Biochemist: The target is aspartate 1-decarboxylase, the enzyme that makes beta-alanine, and the binder is an antibody Fv, numbered sequentially along each chain.

Target: MTFEMLYSKIHRATVSDANLNYVGSITIDEDLMKAANLRVGQKVDIVNINNGERFQTYIIKGKAGSKDMCLNGAAARKVEIGDKIIVIAYATFSEAELENYKPTVVLVDDKNNIELITHELEGGKYV

Starting design: VH: QVQLVQSGAEVKKPGASVKVSCKAFGYTFTDYNIHWVRQAPGQGLEWVGWIYLKQGFTNYAQKFQGRVTMTRDTSISTAYMELSRLRSDDTAVYYCARGDEDHRPLDIWGQGTMVTVSS VL: DIQMTQSPSSVSASVGDRVTIACRASESIRDYLNWYQQRPGKAPQLLIYAASNLHSGVPSRFSGSGSGTDFTLTINSLQPEDFATYYCQQSTRTPYTFGGGTKLEIK

Predicted starting complex, target first:
Amino acid sequence: MTFEMLYSKIHRATVSDANLNYVGSITIDEDLMKAANLRVGQKVDIVNINNGERFQTYIIKGKAGSKDMCLNGAAARKVEIGDKIIVIAYATFSEAELENYKPTVVLVDDKNNIELITHELEGGKYV
Amino acid sequence: QVQLVQSGAEVKKPGASVKVSCKAFGYTFTDYNIHWVRQAPGQGLEWVGWIYLKQGFTNYAQKFQGRVTMTRDTSISTAYMELSRLRSDDTAVYYCARGDEDHRPLDIWGQGTMVTVSS
Amino acid sequence: DIQMTQSPSSVSASVGDRVTIACRASESIRDYLNWYQQRPGKAPQLLIYAASNLHSGVPSRFSGSGSGTDFTLTINSLQPEDFATYYCQQSTRTPYTFGGGTKLEIK
């Protein structure tokens, strides 16, 4: 039996740029990708806290240390620079894989610096 | 037994640097964070920063940004804090402490390292 | 930064007394408040996490309460070993600031 589970997320990141004339994707700082165990080409859900939009896109690698959180192509129409977003990855797990499974949650500040990396899920712990 | 053991006391002149070590025993080092907290003589506790031991990411209080560097050597379960351009008001006991992910309490503390900065 | 204000800054009490120490945050920290005890010449020790949860090995005469911005540490029936300095700390976002401390002294 398999379950679709939260794999990782980046919580309340700030959109740094939005480019309509670039390849459709989300560009994410490589350091943030590593902290959240995210890969180039990986499908993610994006939730925009400011406007309530929810959509899917894929990841392109941004320069390490850049703090990039850039929406490209059609995704750029769903955000404005400065909006707060949640980047969410789900994955499918077998029962055996779940025995030692812990998700990864990366909390960031208003400048997309890493505030906390945690592997615990409890309601109301993050704002 | 779970414990953090720090390096010995240091006496430094203004403008020098100091590097304090913090060695972990009795637990899986990289499953937790290390925080650094200081206490000037007769004063309260002041948070300096943390290091995420798995990947080496750091977060420093803005007051120390540009002067503090936190590193680790996972092969010997040891964290380090280096503070540069020392001033007399950096005189304090420096503690390392283990940070839990759940509500982030500091559940295990090192014994402290006295750093004295005097001309 | 989140400001943490403790009161009183010191308190004198006798063995067997009940003591209450207050801690106030400058903005809501929900239940992300930790309490530490520091005996003279020693490192701090965790007493209470998540506002009200006793750390392993802490005597039941210690209790914590509150949420949001206002928090209380209560010590029932003081013992000789309880005379120390007590600190609150918020852990919602960096820097993880401490209160100024409350020194508990023998009357």

Where does the antibody sit?

Structural biologist: Along the target's C-terminal strand and tail, from I114 onward, and against a helix carrying D31, K34 and A35. All structures and outcomes here are computational estimates, not measurements.

Biochemist: Each mutant is built on and compared with the reference, the best design so far. What does heavy-chain F57K do?

Structural biologist: The phenylalanine, in CDR-H2, rests against target D31, A35, I114 and I117. Lysine is predicted to destabilize the complex. No reliable pose emerges, but a charge probably suits this largely nonpolar patch poorly.

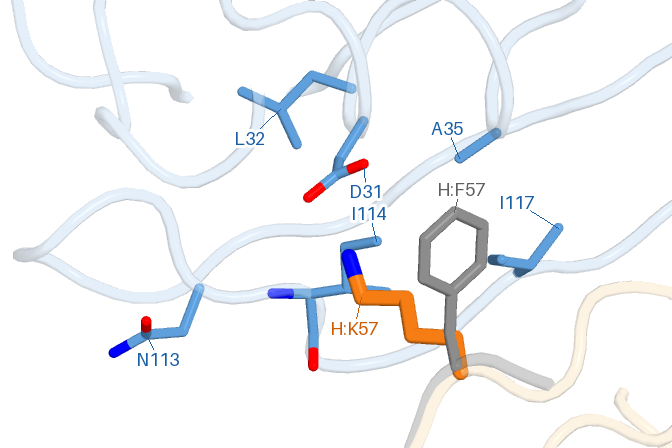
Heavy-chain F57K is overlaid on the reference pose near target D31, A35, I114 and I117, with the old side chain gray, the new orange and target residues blue. In every panel, a dashed line is a polar contact in that particular model; the text follows the consensus of the predictions, so the two can differ.

Biochemist: And heavy-chain W50L with Q55W?

Structural biologist: In the same loop, W50 covers target I114 and E115 and hydrogen-bonds to the E115 backbone; Q55 bonds to target K34's backbone. The pair is computed to be unfavorable. The pose is uncertain, and either mutation could be responsible.

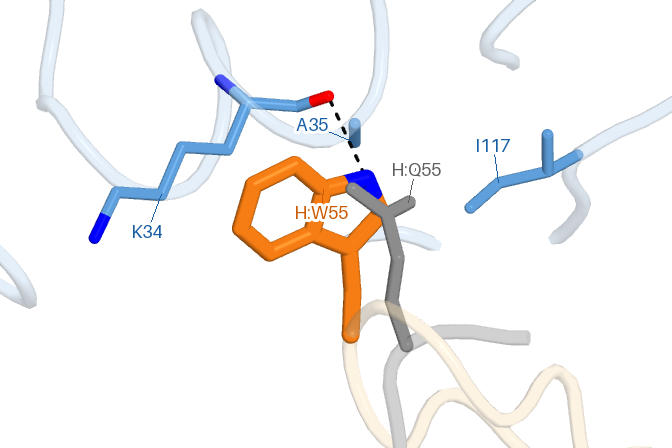
Heavy-chain Q55W is shown with target K34, A35 and I117.

Biochemist: What about heavy-chain R104W, in CDR-H3?

Structural biologist: The arginine lies against target L116. Tryptophan is predicted to destabilize the complex, so the starting design remains the reference. Without a dependable pose, poor fit of the rigid ring is only a guess.

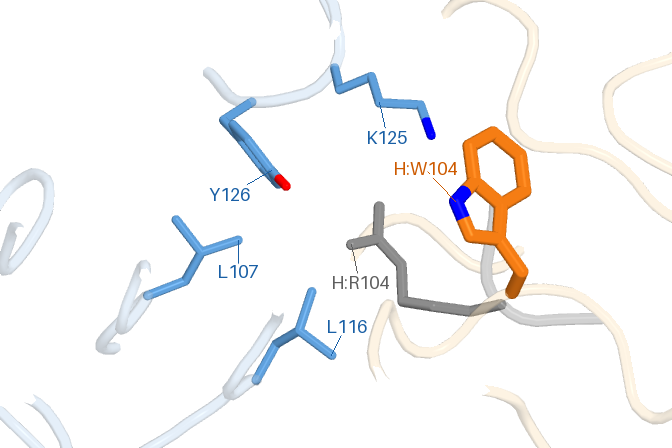
Heavy-chain R104W is overlaid on the reference pose near target L107, L116, K125 and Y126.

Biochemist: Heavy-chain D102K together with light-chain R30Y?

Structural biologist: D102 forms a salt bridge with target K125 but sits near the like-charged target E122. R30, in CDR-L1, touches K125 and hydrogen-bonds to the target backbone at G124 and K125. This mutant is computed to be strongly favorable and becomes the reference. K102 now meets target E122, and Y30 lies against target V127. Relieved repulsion and new hydrophobic contact may both contribute, but their shares cannot be separated.

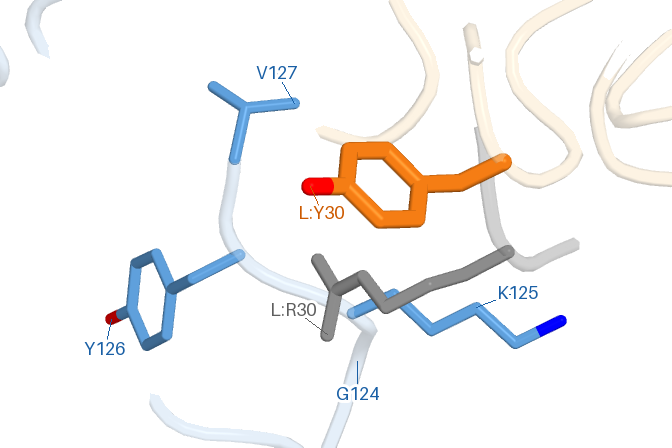
Light-chain R30Y is shown with target G124 through V127.

Biochemist: How does heavy-chain Q55L with N59V fare?

Structural biologist: Both CDR-H2 amides hydrogen-bond to the target backbone, Q55 at K34 and N59 at I114. Replacing them is predicted to destabilize the complex greatly. There is no trustworthy pose, but neither new side chain can form such bonds, which may explain the loss.

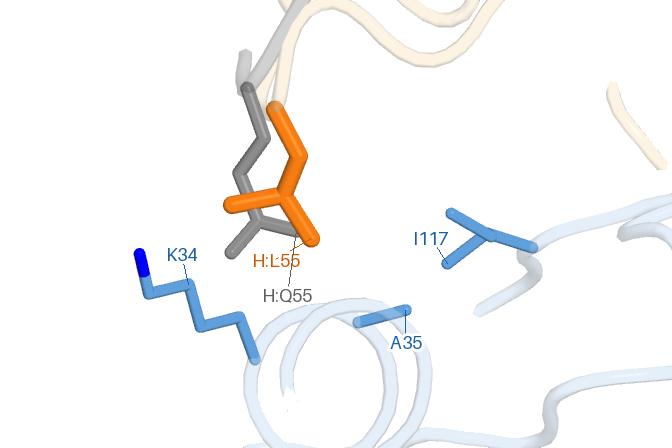
Heavy-chain Q55L is overlaid on the reference pose near target K34, A35 and I117.

Biochemist: What happens with heavy-chain R104Y and the light-chain reversion Y30R?

Structural biologist: R104 contacts target L116, and Y30 target V127. The combination is computed to be unfavorable. Y104 still reaches L116, and R30 returns to target G124 and K125, but light-chain Y32 loses its hydrogen bond to K125's backbone and light-chain T92 its packing against V127. Uncovering V127 may matter, though neither mutation is isolated.

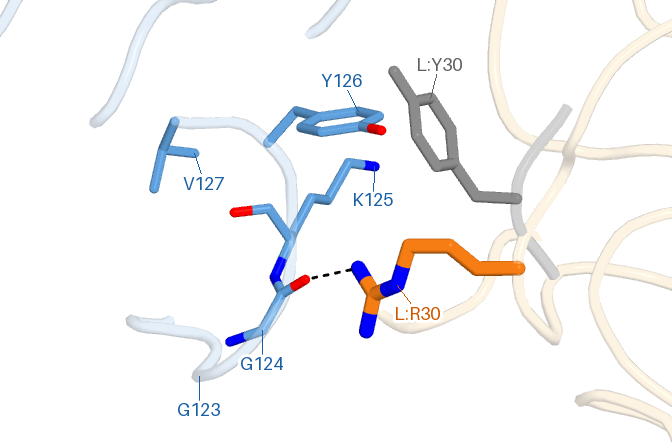
Light-chain Y30R is shown with target G123 through V127.

Biochemist: And light-chain R93K, in CDR-L3?

Structural biologist: The arginine only grazes target E115. Lysine is predicted to stabilize the complex and is carried forward. It settles against target V127, although light-chain Y32 loses its hydrogen bond to target K125. With the charge unchanged, the gain may come from lysine's hydrocarbon stem covering the valine.

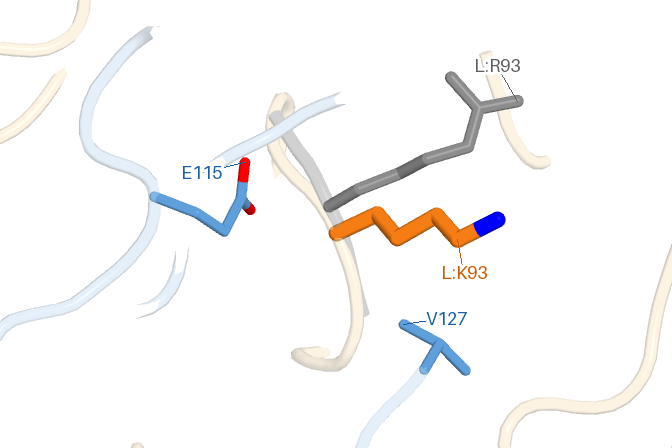
Light-chain R93K is shown with target E115 and V127.

Biochemist: What does heavy-chain Y52I do?

Structural biologist: This CDR-H2 tyrosine leans on target I117 and hydrogen-bonds to target H119. Isoleucine is computed to be strongly unfavorable. The pose is unresolved, but a shorter side chain with no ring or hydroxyl probably cannot serve both partners.

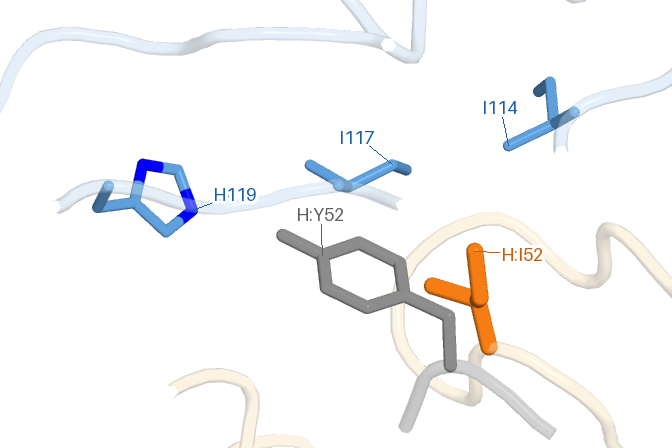
Heavy-chain Y52I is shown with target I114, I117 and H119.

Biochemist: What about heavy-chain G99F?

Structural biologist: The glycine, in CDR-H3, makes no consistent contact with the target. Phenylalanine is predicted to stabilize the complex, and this mutant becomes the reference. The ring reaches target L116, while light-chain Y32 gains packing against target K125. It plausibly fills unused space beside the hydrophobic leucine.

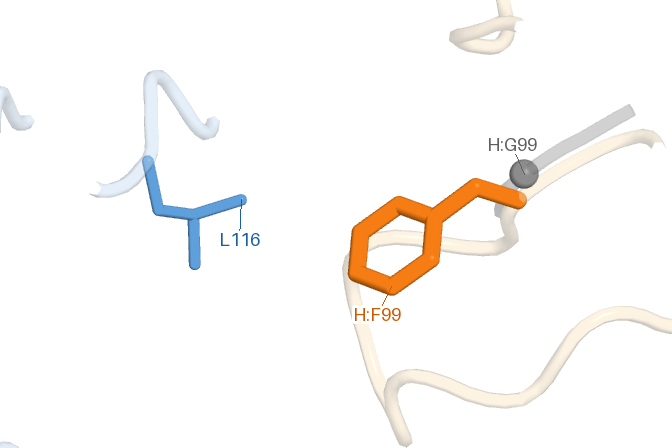
Heavy-chain G99F is shown with target L116.

Biochemist: And light-chain T92F?

Structural biologist: The CDR-L3 threonine just brushes target V127. The mutation is computed to be about neutral, so threonine stays. Phenylalanine makes fuller contact with V127, but light-chain Y30 may already supply most of the useful packing there.

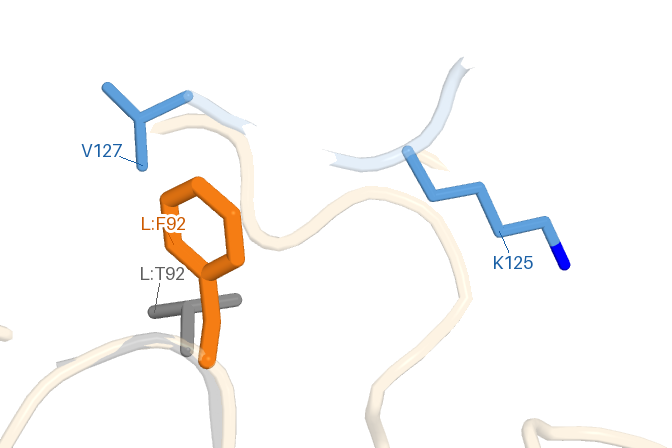
Light-chain T92F is shown with target K125 and V127.

Biochemist: How does heavy-chain Y52N fare?

Structural biologist: Again, the tyrosine spans target I117 and H119. Asparagine is predicted to destabilize the complex severely. The pose shifts, N52 hardly reaches I117, and the hydrogen bond is gone. Taken with isoleucine, this suggests that neither a smaller polar nor a smaller nonpolar side chain replaces tyrosine's ring and hydroxyl.

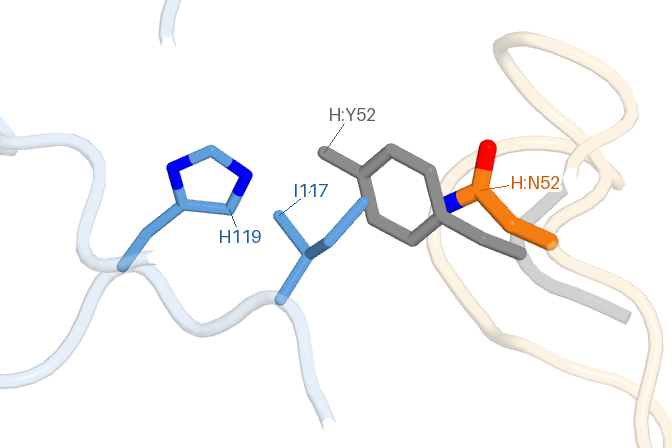
Heavy-chain Y52N is shown with target I117 and H119.

Biochemist: Heavy-chain R104K with light-chain Y96F?

Structural biologist: In this reference, R104 lightly touches target L107, L116 and V127, and Y96, in CDR-L3, skims target E115. Together the mutations are computed to be strongly unfavorable. K104 lies against L116, and F96 has no lasting target contact. These small changes do not explain so large a loss, and either mutation could cause it.

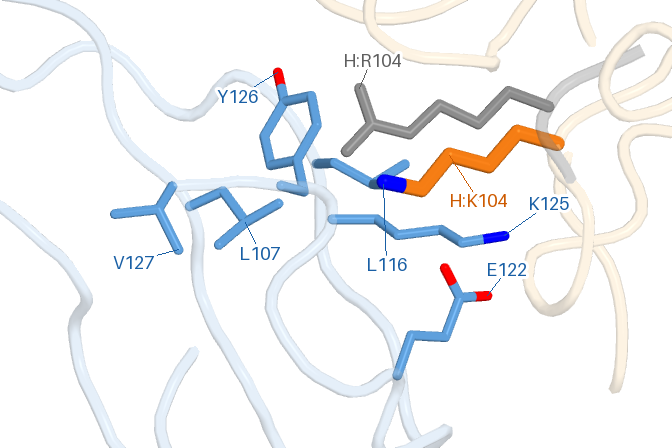
Heavy-chain R104K is shown with target L107, L116, E122 and K125 through V127.

Biochemist: What happens with heavy-chain K102R?

Structural biologist: The lysine now sits at the fringe of target E120 and E122. Arginine is predicted to leave stability about unchanged and is not adopted. It packs more closely against E120, apparently adding little with the same charge.

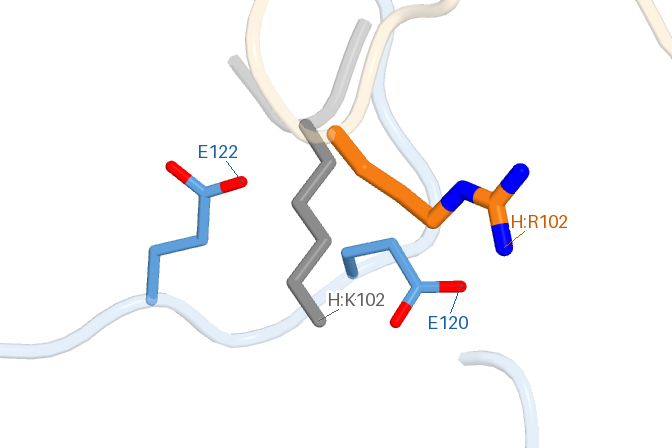
Heavy-chain K102R is shown with target E120 and E122.

Biochemist: And heavy-chain K102S?

Structural biologist: The lysine has those same marginal contacts with target E120 and E122. Serine is computed to be roughly neutral, so the reference stands. It only grazes E120. A positive charge therefore seems unnecessary here; if D102K helps, it may do so by removing the aspartate.

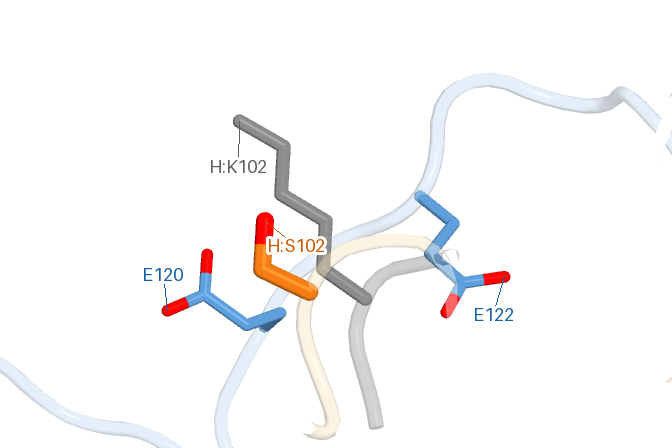
Heavy-chain K102S is shown with target E120 and E122.

Biochemist: Which design comes out best overall?

Structural biologist: The one carrying heavy-chain G99F and D102K with light-chain R30Y and R93K. It is computed to be far more favorable than the start, with a confidently predicted interface.

Final design: VH: QVQLVQSGAEVKKPGASVKVSCKAFGYTFTDYNIHWVRQAPGQGLEWVGWIYLKQGFTNYAQKFQGRVTMTRDTSISTAYMELSRLRSDDTAVYYCARFDEKHRPLDIWGQGTMVTVSS VL: DIQMTQSPSSVSASVGDRVTIACRASESIYDYLNWYQQRPGKAPQLLIYAASNLHSGVPSRFSGSGSGTDFTLTINSLQPEDFATYYCQQSTKTPYTFGGGTKLEIK

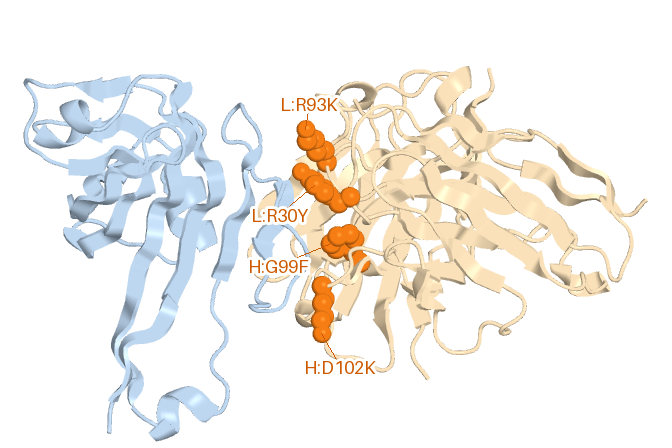
The whole final complex is shown with the target pale blue, the binder pale orange and the side chains that differ from the start as orange spheres.

Biochemist: So what does this target want from a binder?

Structural biologist: The predictions favor aromatic side chains over its hydrophobic residues: heavy-chain W50 and F57 around target I114, heavy-chain Y52 on target I117, heavy-chain F99 on target L116, and light-chain Y30 on target V127. Polar partners complete the interface, with heavy-chain Q55, N59 and E101 hydrogen-bonding to the target backbone and light-chain T94 to target E115. Lysine is preferred to arginine at light-chain 93, while heavy-chain 102, near two target glutamates, accepts lysine, arginine or serine.

They argue against shrinking heavy-chain Y52, putting a charge at heavy-chain 57, or making heavy-chain 55 and 59 both nonpolar. They also favor keeping heavy-chain R104, although only its tryptophan replacement is assessed alone.